# Substitutions in an antibody against an ANTAR domain protein

The target, an ANTAR domain-containing protein from Actinomycetospora: MSDTAAGQVLPPHAITSATGILMERYDCTEDDATEVLIDWSLRTGVGLTDVVAWLIKDARSVPAGS

The starting antibody Fv: VH: EVQLQQSGAELVKPGASVKLSCKASGYTFTDYIMYWVKQRPGQGPEWIGEIDPEDDETKFNEKFKSKATLTVDKSSSTAYIQLSSLTSEDSAVYYCSSTLKNVPPGERQEYWGQGTTLTVSS VL: DVVMTQTPKFLLVSAGDRVTITCKASQSVLTALAWYQQKPGQSPKLLIYYAINRYTGVPDRFTGSGYGTDFTFTISAVQAEDLAVYFCQQEHYIPFTFGGGTKLEIK

Computed backbone of the complex, before any changes:
Amino acid sequence: MSDTAAGQVLPPHAITSATGILMERYDCTEDDATEVLIDWSLRTGVGLTDVVAWLIKDARSVPAGS
Amino acid sequence: EVQLQQSGAELVKPGASVKLSCKASGYTFTDYIMYWVKQRPGQGPEWIGEIDPEDDETKFNEKFKSKATLTVDKSSSTAYIQLSSLTSEDSAVYYCSSTLKNVPPGERQEYWGQGTTLTVSS
Amino acid sequence: DVVMTQTPKFLLVSAGDRVTITCKASQSVLTALAWYQQKPGQSPKLLIYYAINRYTGVPDRFTGSGYGTDFTFTISAVQAEDLAVYFCQQEHYIPFTFGGGTKLEIK
Repeated sequence: MSDTAAGQVLPPHAITSATGILMERYDCTEDDATEVLIDWSLRTGVGLTDVVAWLIKDARSVPAGS
Repeated sequence: EVQLQQSGAELVKPGASVKLSCKASGYTFTDYIMYWVKQRPGQGPEWIGEIDPEDDETKFNEKFKSKATLTVDKSSSTAYIQLSSLTSEDSAVYYCSSTLKNVPPGERQEYWGQGTTLTVSS
Repeated sequence: DVVMTQTPKFLLVSAGDRVTITCKASQSVLTALAWYQQKPGQSPKLLIYYAINRYTGVPDRFTGSGYGTDFTFTISAVQAEDLAVYFCQQEHYIPFTFGGGTKLEIK
């Protein structure tokens, strides 16, 4: 079920997957990517687990860049 | 279909006050933050501040905190900026802009009014 | 206040040229940087948000990149209708400050 959007415990490796996506997109460090996830959560008012889930879903639907 | 319609041009004397309006249509007024921007000719814009129509919470650029007052009227879906103690430095185009709250990072929705020209002339 | 230093201030190019505009923030704004286009007599139009995301309806010749303090905006092949002033804006620290602008003119 989609209960991860309700602030449940994140699946294993979800944060690492999300930071990896951000490191690739922004050419930044893992620590930077972690700070970005937190900032996005605070700025948008969307919970951290929901930001992570959104980002992983977004990465799956983006056409592969060359 | 979404529109931010701003009030007409104003010509005012130094020392006066003026109230400019921004009427929203085509979206749920309380779902968006309304913010205001000042732009003088040949210069980059300046962010004045914002208001959340849901609870009237405001945030300001400190430079404008004593100059500008931001309000909303939820029943008419209209935001206002009142500018006080006007000087020639207040002559500019004033824009309203709205941005959807509480959406994931990649789902930005943003709208702009057409601008209102304010001229402060003795 | 975060100071946004935008360069160059003016560009005169031919149609089809590649244009690059940079913004440097006086302190890190993470990803919170937007790029705007403003044509004569019009309000600003959002092109890029969160440094890299193209806004709805914006042609793919407009791209953004960068993180932290150094940001780049590119038009891959300039068209006549791209004549405008371009601004960056950081959206991390209040007040959300703009760059000084880049006026783009087409020969």

The site is mostly helical. The antibody's heavy CDR-H3 lies against the target's Trp40, Thr44 and Trp54, while the light chain covers Arg25, Tyr26, Val36, Trp40 and a charged patch of Glu35, Asp39 and Arg43.

Antibody residues are marked heavy or light and numbered sequentially along each chain; unmarked residues are the target's. All structures and binding changes here are computed, not measured in a laboratory. Each step modifies the incumbent, the best design so far.

## Heavy Gly106 to Ala, light Thr31 to Ser, light Tyr50 to Arg

Heavy Gly106 grazes Trp54. Light Thr31 contacts Tyr26 and Val36 and hydrogen-bonds to Trp40; light Tyr50 rests on Trp40 and makes a backbone hydrogen bond to Tyr26. Is this a gain-of-affinity set?

No, predicted affinity drops sharply. Heavy Ala106 meets Trp54 and light Arg50 keeps the tyrosine's contacts, but light Ser31 retains only Tyr26. Losing threonine's methyl group and its bond to Trp40 may contribute.

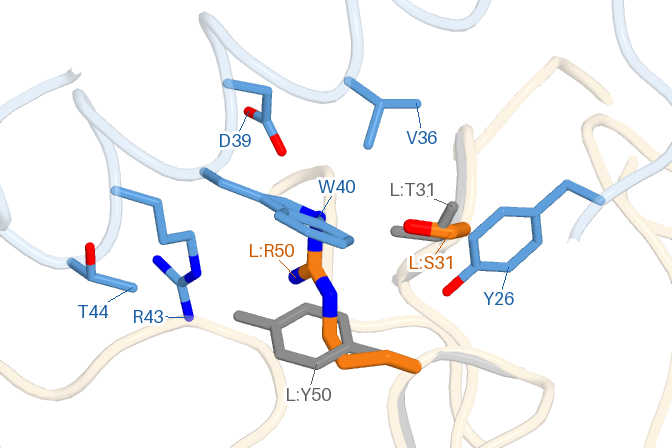
Light Tyr50 to Arg and Thr31 to Ser near Tyr26, Val36 and Trp40, with old side chains gray, new ones orange and target residues blue. The close-ups each come from a single predicted structure, whose polar contacts are dashed; the text goes by what most predictions agree on, which may be fewer bonds.

## Heavy Pro105 to Ala, light Ala32 to Ile, light Tyr50 to Phe

Heavy Pro105 sits against Trp40, Thr44 and Trp54, light Ala32 brushes Arg43, and light Tyr50 lies between Tyr26 and Trp40. Keep, cut, or indifferent?

Cut; modelled binding is much worse. Light Ile32 and Phe50 both contact Arg43, while heavy Ala105 loses Thr44. Removing proline's ring may loosen the loop.

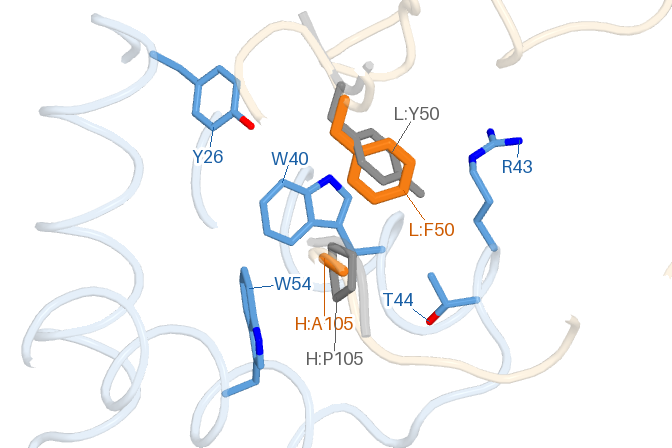
Light Tyr50 to Phe and heavy Pro105 to Ala near Trp40, Arg43 and Trp54.

## Heavy Pro105 to Tyr, light Ile52 to Trp

Heavy Pro105 touches both tryptophans, and light Ile52, in CDR-L2, lies on Arg25 and Tyr26. Do larger rings here affect binding?

They seem to: predicted binding weakens greatly. Heavy Tyr105 loses Thr44, and light Trp52 finds no new partner. The extra bulk may fit poorly at either position.

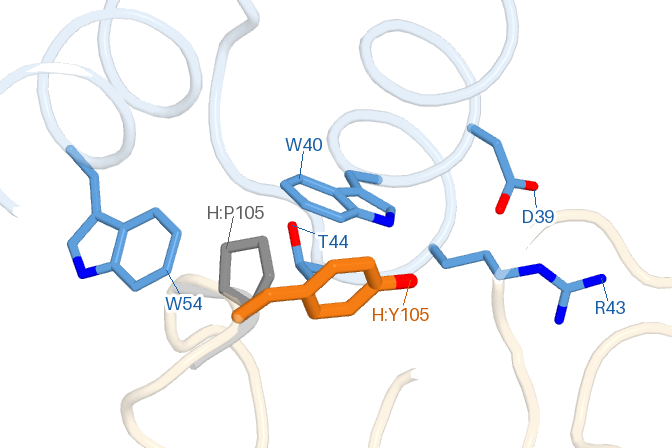
Heavy Pro105 to Tyr near Trp40, Thr44 and Trp54.

## Heavy Pro105 to Leu, heavy Glu107 to Asp, light Glu91 to Ala

Beyond heavy Pro105 and its tryptophans, heavy Glu107 skims Trp54. Light Glu91 makes a backbone hydrogen bond to Arg43. Does binding rise?

No, it is predicted to fall. Light Ala91 preserves the bond, heavy Asp107 leaves the target, and heavy Leu105 holds the tryptophans without Thr44. Hydrophobicity alone may not replace proline's shape.

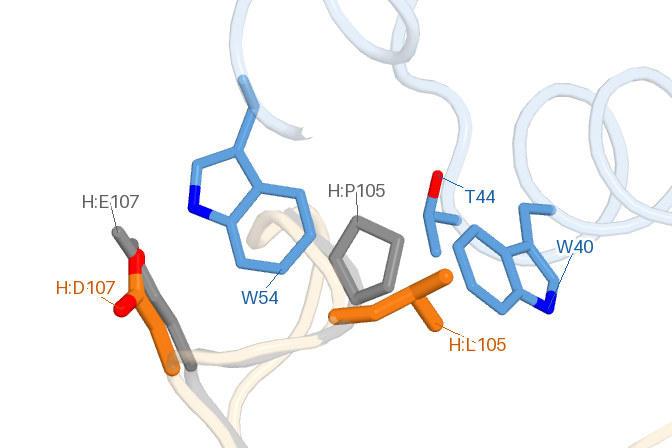
Heavy Pro105 to Leu and Glu107 to Asp near Trp40, Thr44 and Trp54.

## Heavy Pro104 to Leu, light His92 to Tyr, light Tyr93 to Ser

Heavy Pro104 contacts Trp54. In CDR-L3, light His92 hydrogen-bonds to Asp39 and Arg43, while light Tyr93 has no steady partner. Tighter, looser, or the same?

Tighter by prediction, so this becomes the incumbent. Heavy Leu104 spans Val46 and Trp54, and this added hydrophobic contact may outweigh light Tyr92 merely resting on Asp39. Heavy Pro105 loses Thr44 here too, so that loss alone probably doesn't explain the earlier setbacks.

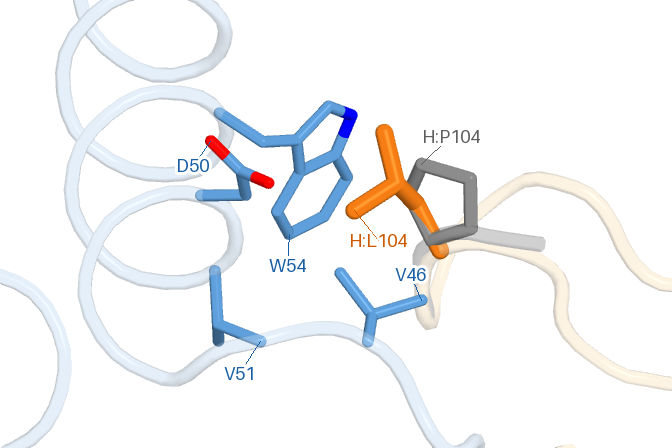
Heavy Pro104 to Leu near Val46 and Trp54.

## Heavy Val103 to Leu, light Leu30 to Thr

Heavy Val103 grazes Thr44 and Val46; light Leu30, in CDR-L1, lies across Glu35 and Asp39. Does this pair gain affinity?

No, it reduces predicted affinity. Heavy Leu103 brushes only Thr44, and light Thr30 hardly reaches the acids. Leucine's length may let it cover their carbon stems.

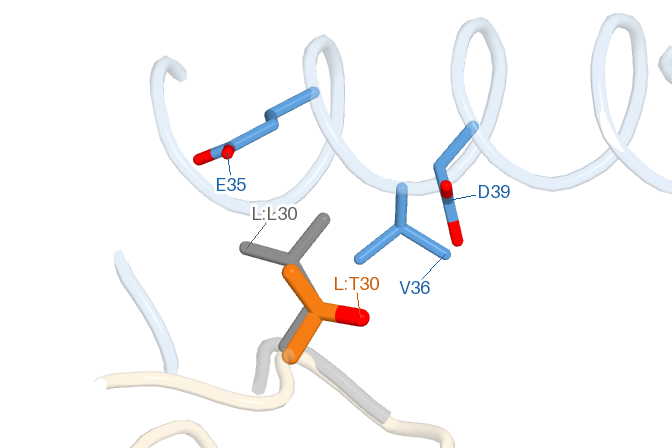
Light Leu30 to Thr near Glu35 and Asp39.

## Heavy Leu104 to Gly, light Leu30 to Val, light Ala32 to Ile

Heavy Leu104 covers Val46 and Trp54, light Leu30 covers Glu35 and Asp39, and light Ala32 borders Arg43. What is the call: keep, cut, or indifferent?

Cut; predicted binding is far worse. The complex cannot be modelled reliably, so its contacts are unknown. Shortening both leucines plausibly removes important packing.

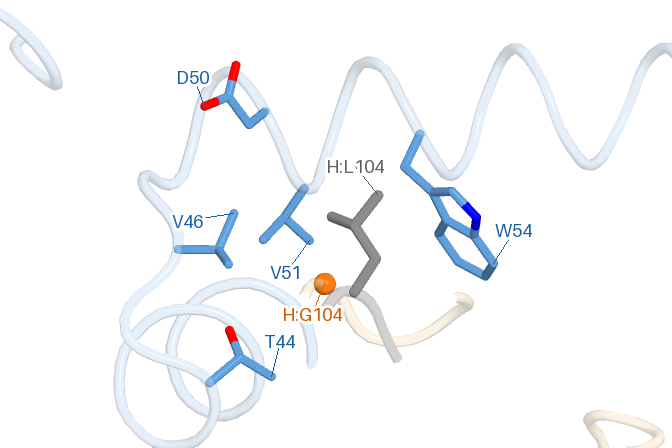
Heavy Leu104 to Gly near Val46, Val51 and Trp54.

## Heavy Pro105 to Ile, heavy Gly106 to Tyr, light Glu91 to Tyr

Heavy Pro105 contacts Trp40 and Trp54, heavy Gly106 skims Trp54, and light Glu91 has its backbone bond to Arg43. Is binding affected?

Apparently so: it weakens in the model. Those bonds and tryptophan contacts at heavy Ile105 and light Tyr91 persist, and heavy Tyr106 reaches Asp58 and hydrogen-bonds to Arg25. Contacts don't explain the decline, but replacing proline and glycine may disturb the loop's turn.

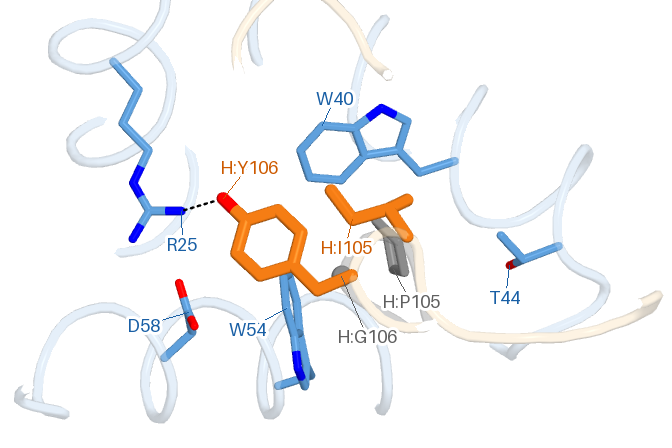
Heavy Pro105 to Ile and Gly106 to Tyr near Arg25, Trp40, Trp54 and Asp58.

## Heavy Asn102 to Gly, light Tyr92 to Arg, light Phe96 to Tyr

Heavy Asn102 brushes Thr44, Gly45 and Val46. Light Tyr92 rests on Asp39, and light Phe96 has no steady contact. Will binding rise?

No, the prediction stays about flat, and the incumbent stands. Light Arg92 forms a salt bridge with Glu35 but approaches Arg43, so attraction and repulsion may cancel.

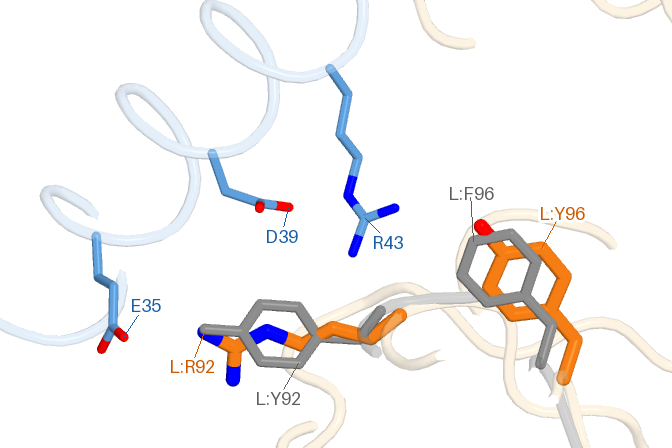
Light Tyr92 to Arg and Phe96 to Tyr near Glu35, Asp39 and Arg43.

## Light Ala32 to Gly, Ile52 to Leu and Tyr92 to Asp

Light Ala32 grazes Arg43, light Ile52 contacts Arg25 and Tyr26, and light Tyr92 meets Asp39. Is the verdict tighter, looser, or the same?

About the same computed binding, leaving the incumbent in place. Light Gly32 loses contact, and light Leu52 keeps both partners. Light Asp92 pairs with Arg43 but nears Asp39, suggesting that this mixed patch offsets either charge.

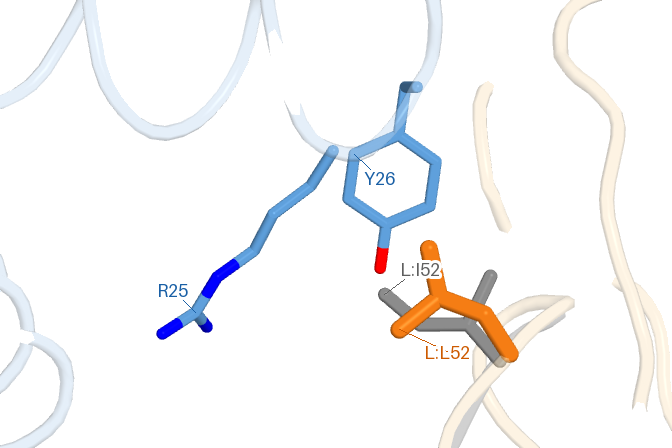
Light Ile52 to Leu near Arg25 and Tyr26.

## Heavy Asn102 to Gly, light Ala32 to Lys, light Tyr50 to Phe

Heavy Asn102 skims the loop around Gly45 and light Ala32 skims Arg43. Light Tyr50, bonded to Tyr26, contacts Trp40 and Arg43. Does affinity improve?

No, predicted affinity falls steeply. Light Lys32 bridges to Asp39 but crowds the like-charged Arg43. Light Phe50 loses Trp40 and Arg43, and the hydrogen bonds from light Thr31 and Glu91 disappear. A long cation here may disrupt its neighbours.

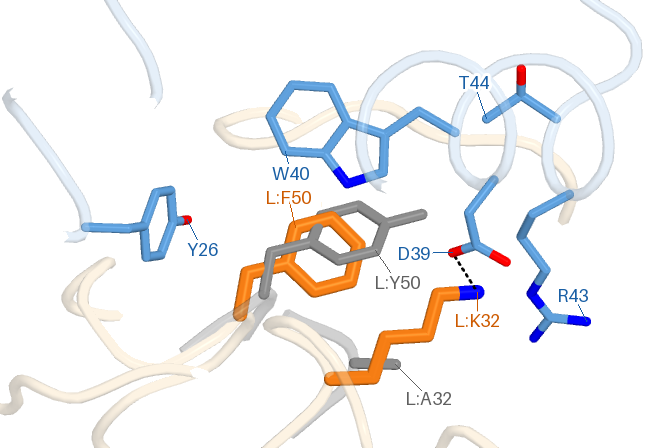
Light Tyr50 to Phe and Ala32 to Lys near Asp39, Trp40 and Arg43.

## Heavy Leu104 to Val, light Leu30 to Glu, light Tyr92 to Phe

Heavy Leu104 spans Val46 and Trp54, light Leu30 spans Glu35 and Asp39, and light Tyr92 touches Asp39. Keep these, cut them, or neither?

Cut; predicted binding worsens. Heavy Val104 retains only Trp54, and light Phe92 trades Asp39 for a backbone bond to Arg43. Light Glu30 sits beside both acids, a likely source of repulsion.

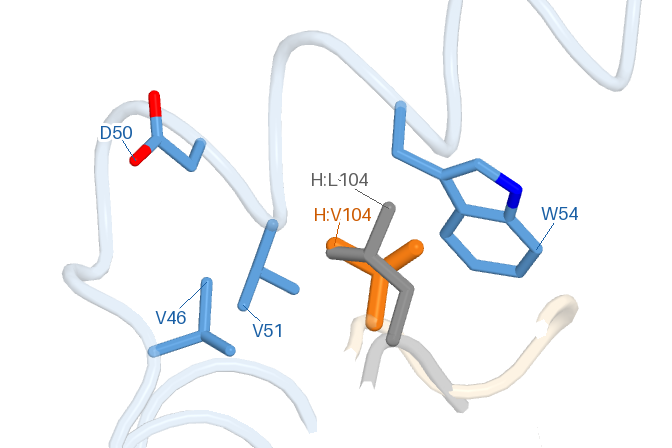
Heavy Leu104 to Val near Val46 and Trp54.

## Light Val29 to Ile and Ala32 to Ser

Light Val29 has no steady target contact, and light Ala32 only brushes Arg43. Does this pair affect binding?

It seems to: predicted binding improves, giving a new incumbent. Light Ser32 hydrogen-bonds to Arg43, probably because a small hydroxyl offers a partner without bulk or charge. Light Ile29 could help indirectly. Heavy Leu104 loses Val46, so that contact appears dispensable.

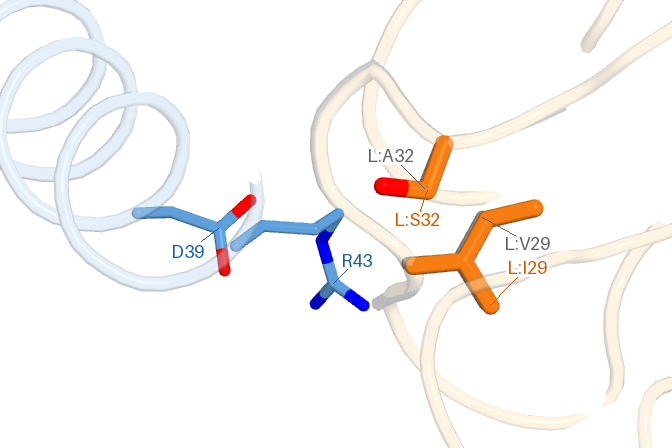
Light Ala32 to Ser and Val29 to Ile near Asp39 and Arg43.

## Light Thr31 to Phe, Ala51 to Trp and Glu91 to Asp

Light Thr31 contacts Tyr26 and Val36 and bonds to Trp40. Light Ala51 grazes Tyr26, and light Glu91 has its backbone bond to Arg43. Does binding increase?

No, the prediction plunges, and no dependable binding geometry emerges. The large rings may overcrowd Tyr26, and phenylalanine cannot supply threonine's hydrogen bond.

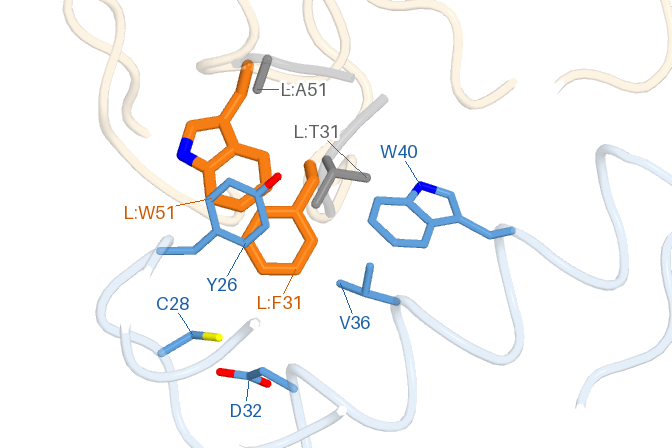
Light Thr31 to Phe and Ala51 to Trp near Tyr26, Val36 and Trp40.

## Heavy Pro105 to Ala, light Tyr92 to Ser

Heavy Pro105 lies on Trp40 and Trp54, and light Tyr92 now makes a backbone bond to Arg43. Tighter, looser, or unchanged?

Looser, as modelled. Heavy Ala105 keeps both tryptophans, light Ser92 adds a hydrogen bond to Arg43, and heavy Leu104 regains Val46. The contacts don't account for this; lost proline rigidity might.

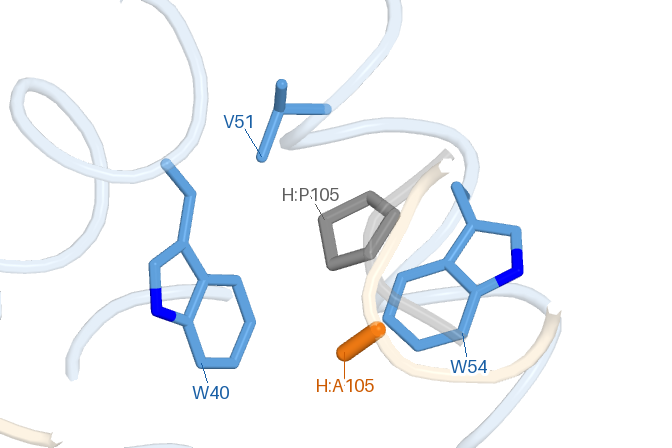
Heavy Pro105 to Ala near Trp40, Val51 and Trp54.

## Heavy Asp55 to Asn, light Leu33 to Val, light Asn53 to Ile

Heavy Asp55 is in CDR-H2, light Leu33 in CDR-L1 and light Asn53 in CDR-L2; none steadily touches the target. Is this a gain-of-affinity set?

Yes, predicted affinity improves, and all three are kept. Only light Ile53 reaches the target, grazing Trp54. That hardly explains the gain, which may be indirect.

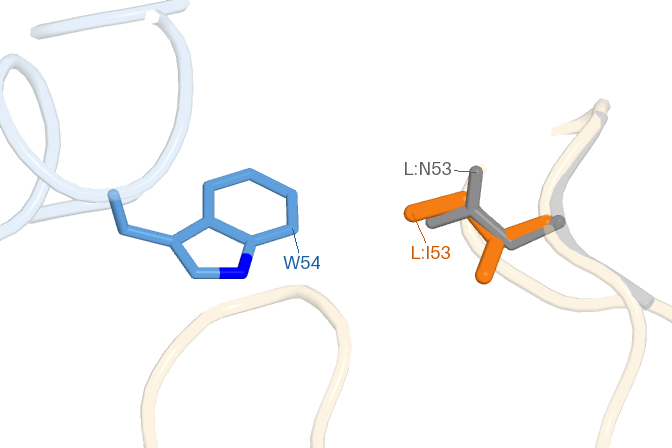
Light Asn53 to Ile near Trp54.

## What this target wants from a binder

The last incumbent is the best overall, with a confidently modelled interface and far better predicted binding than the start. It carries heavy Asn55 and Leu104, and light Ile29, Ser32, Val33, Ile53, Tyr92 and Ser93.

Its sequence: VH: EVQLQQSGAELVKPGASVKLSCKASGYTFTDYIMYWVKQRPGQGPEWIGEIDPENDETKFNEKFKSKATLTVDKSSSTAYIQLSSLTSEDSAVYYCSSTLKNVLPGERQEYWGQGTTLTVSS VL: DVVMTQTPKFLLVSAGDRVTITCKASQSILTSVAWYQQKPGQSPKLLIYYAIIRYTGVPDRFTGSGYGTDFTFTISAVQAEDLAVYFCQQEYSIPFTFGGGTKLEIK

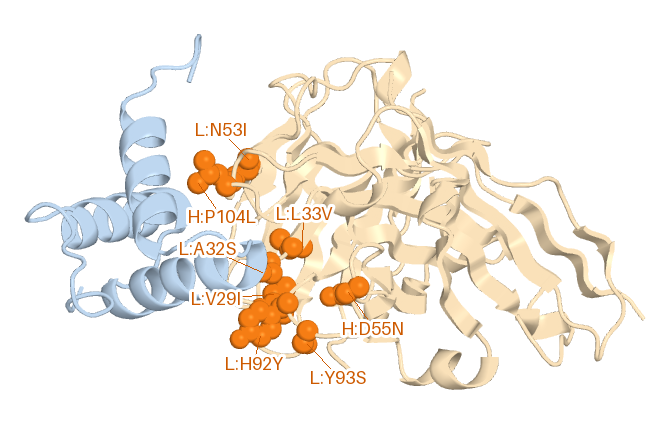
The final complex, target pale blue and binder pale orange, with side chains that differ from the start as orange spheres.

Substitutions always came in groups, so individual preferences are inferred. The predictions favor hydrophobic packing on the tryptophans: heavy Leu104 on Trp54, and rigid heavy Pro105 on Trp40, Val51 and Trp54. Every set replacing that proline fared worse. Nearby, heavy Asn102 pairs backbone to backbone with Thr44.

Around Tyr26, they favor small, polar light Thr31 bonded to Trp40, aromatic light Tyr50, and a medium aliphatic residue at light 52. Light Tyr67, an untested framework residue, covers Tyr26, Cys28, Asp32 and Val36.

At the charged patch, they favor light Leu30 across the acids and neutral hydrogen bonds to Arg43, from light Ser32 and through backbone contacts at light 91 and 92. Charge at light 92 brings no evident benefit. They argue against short or acidic residues at light 30, long or bulky ones at light 32, and large new rings beside Tyr26.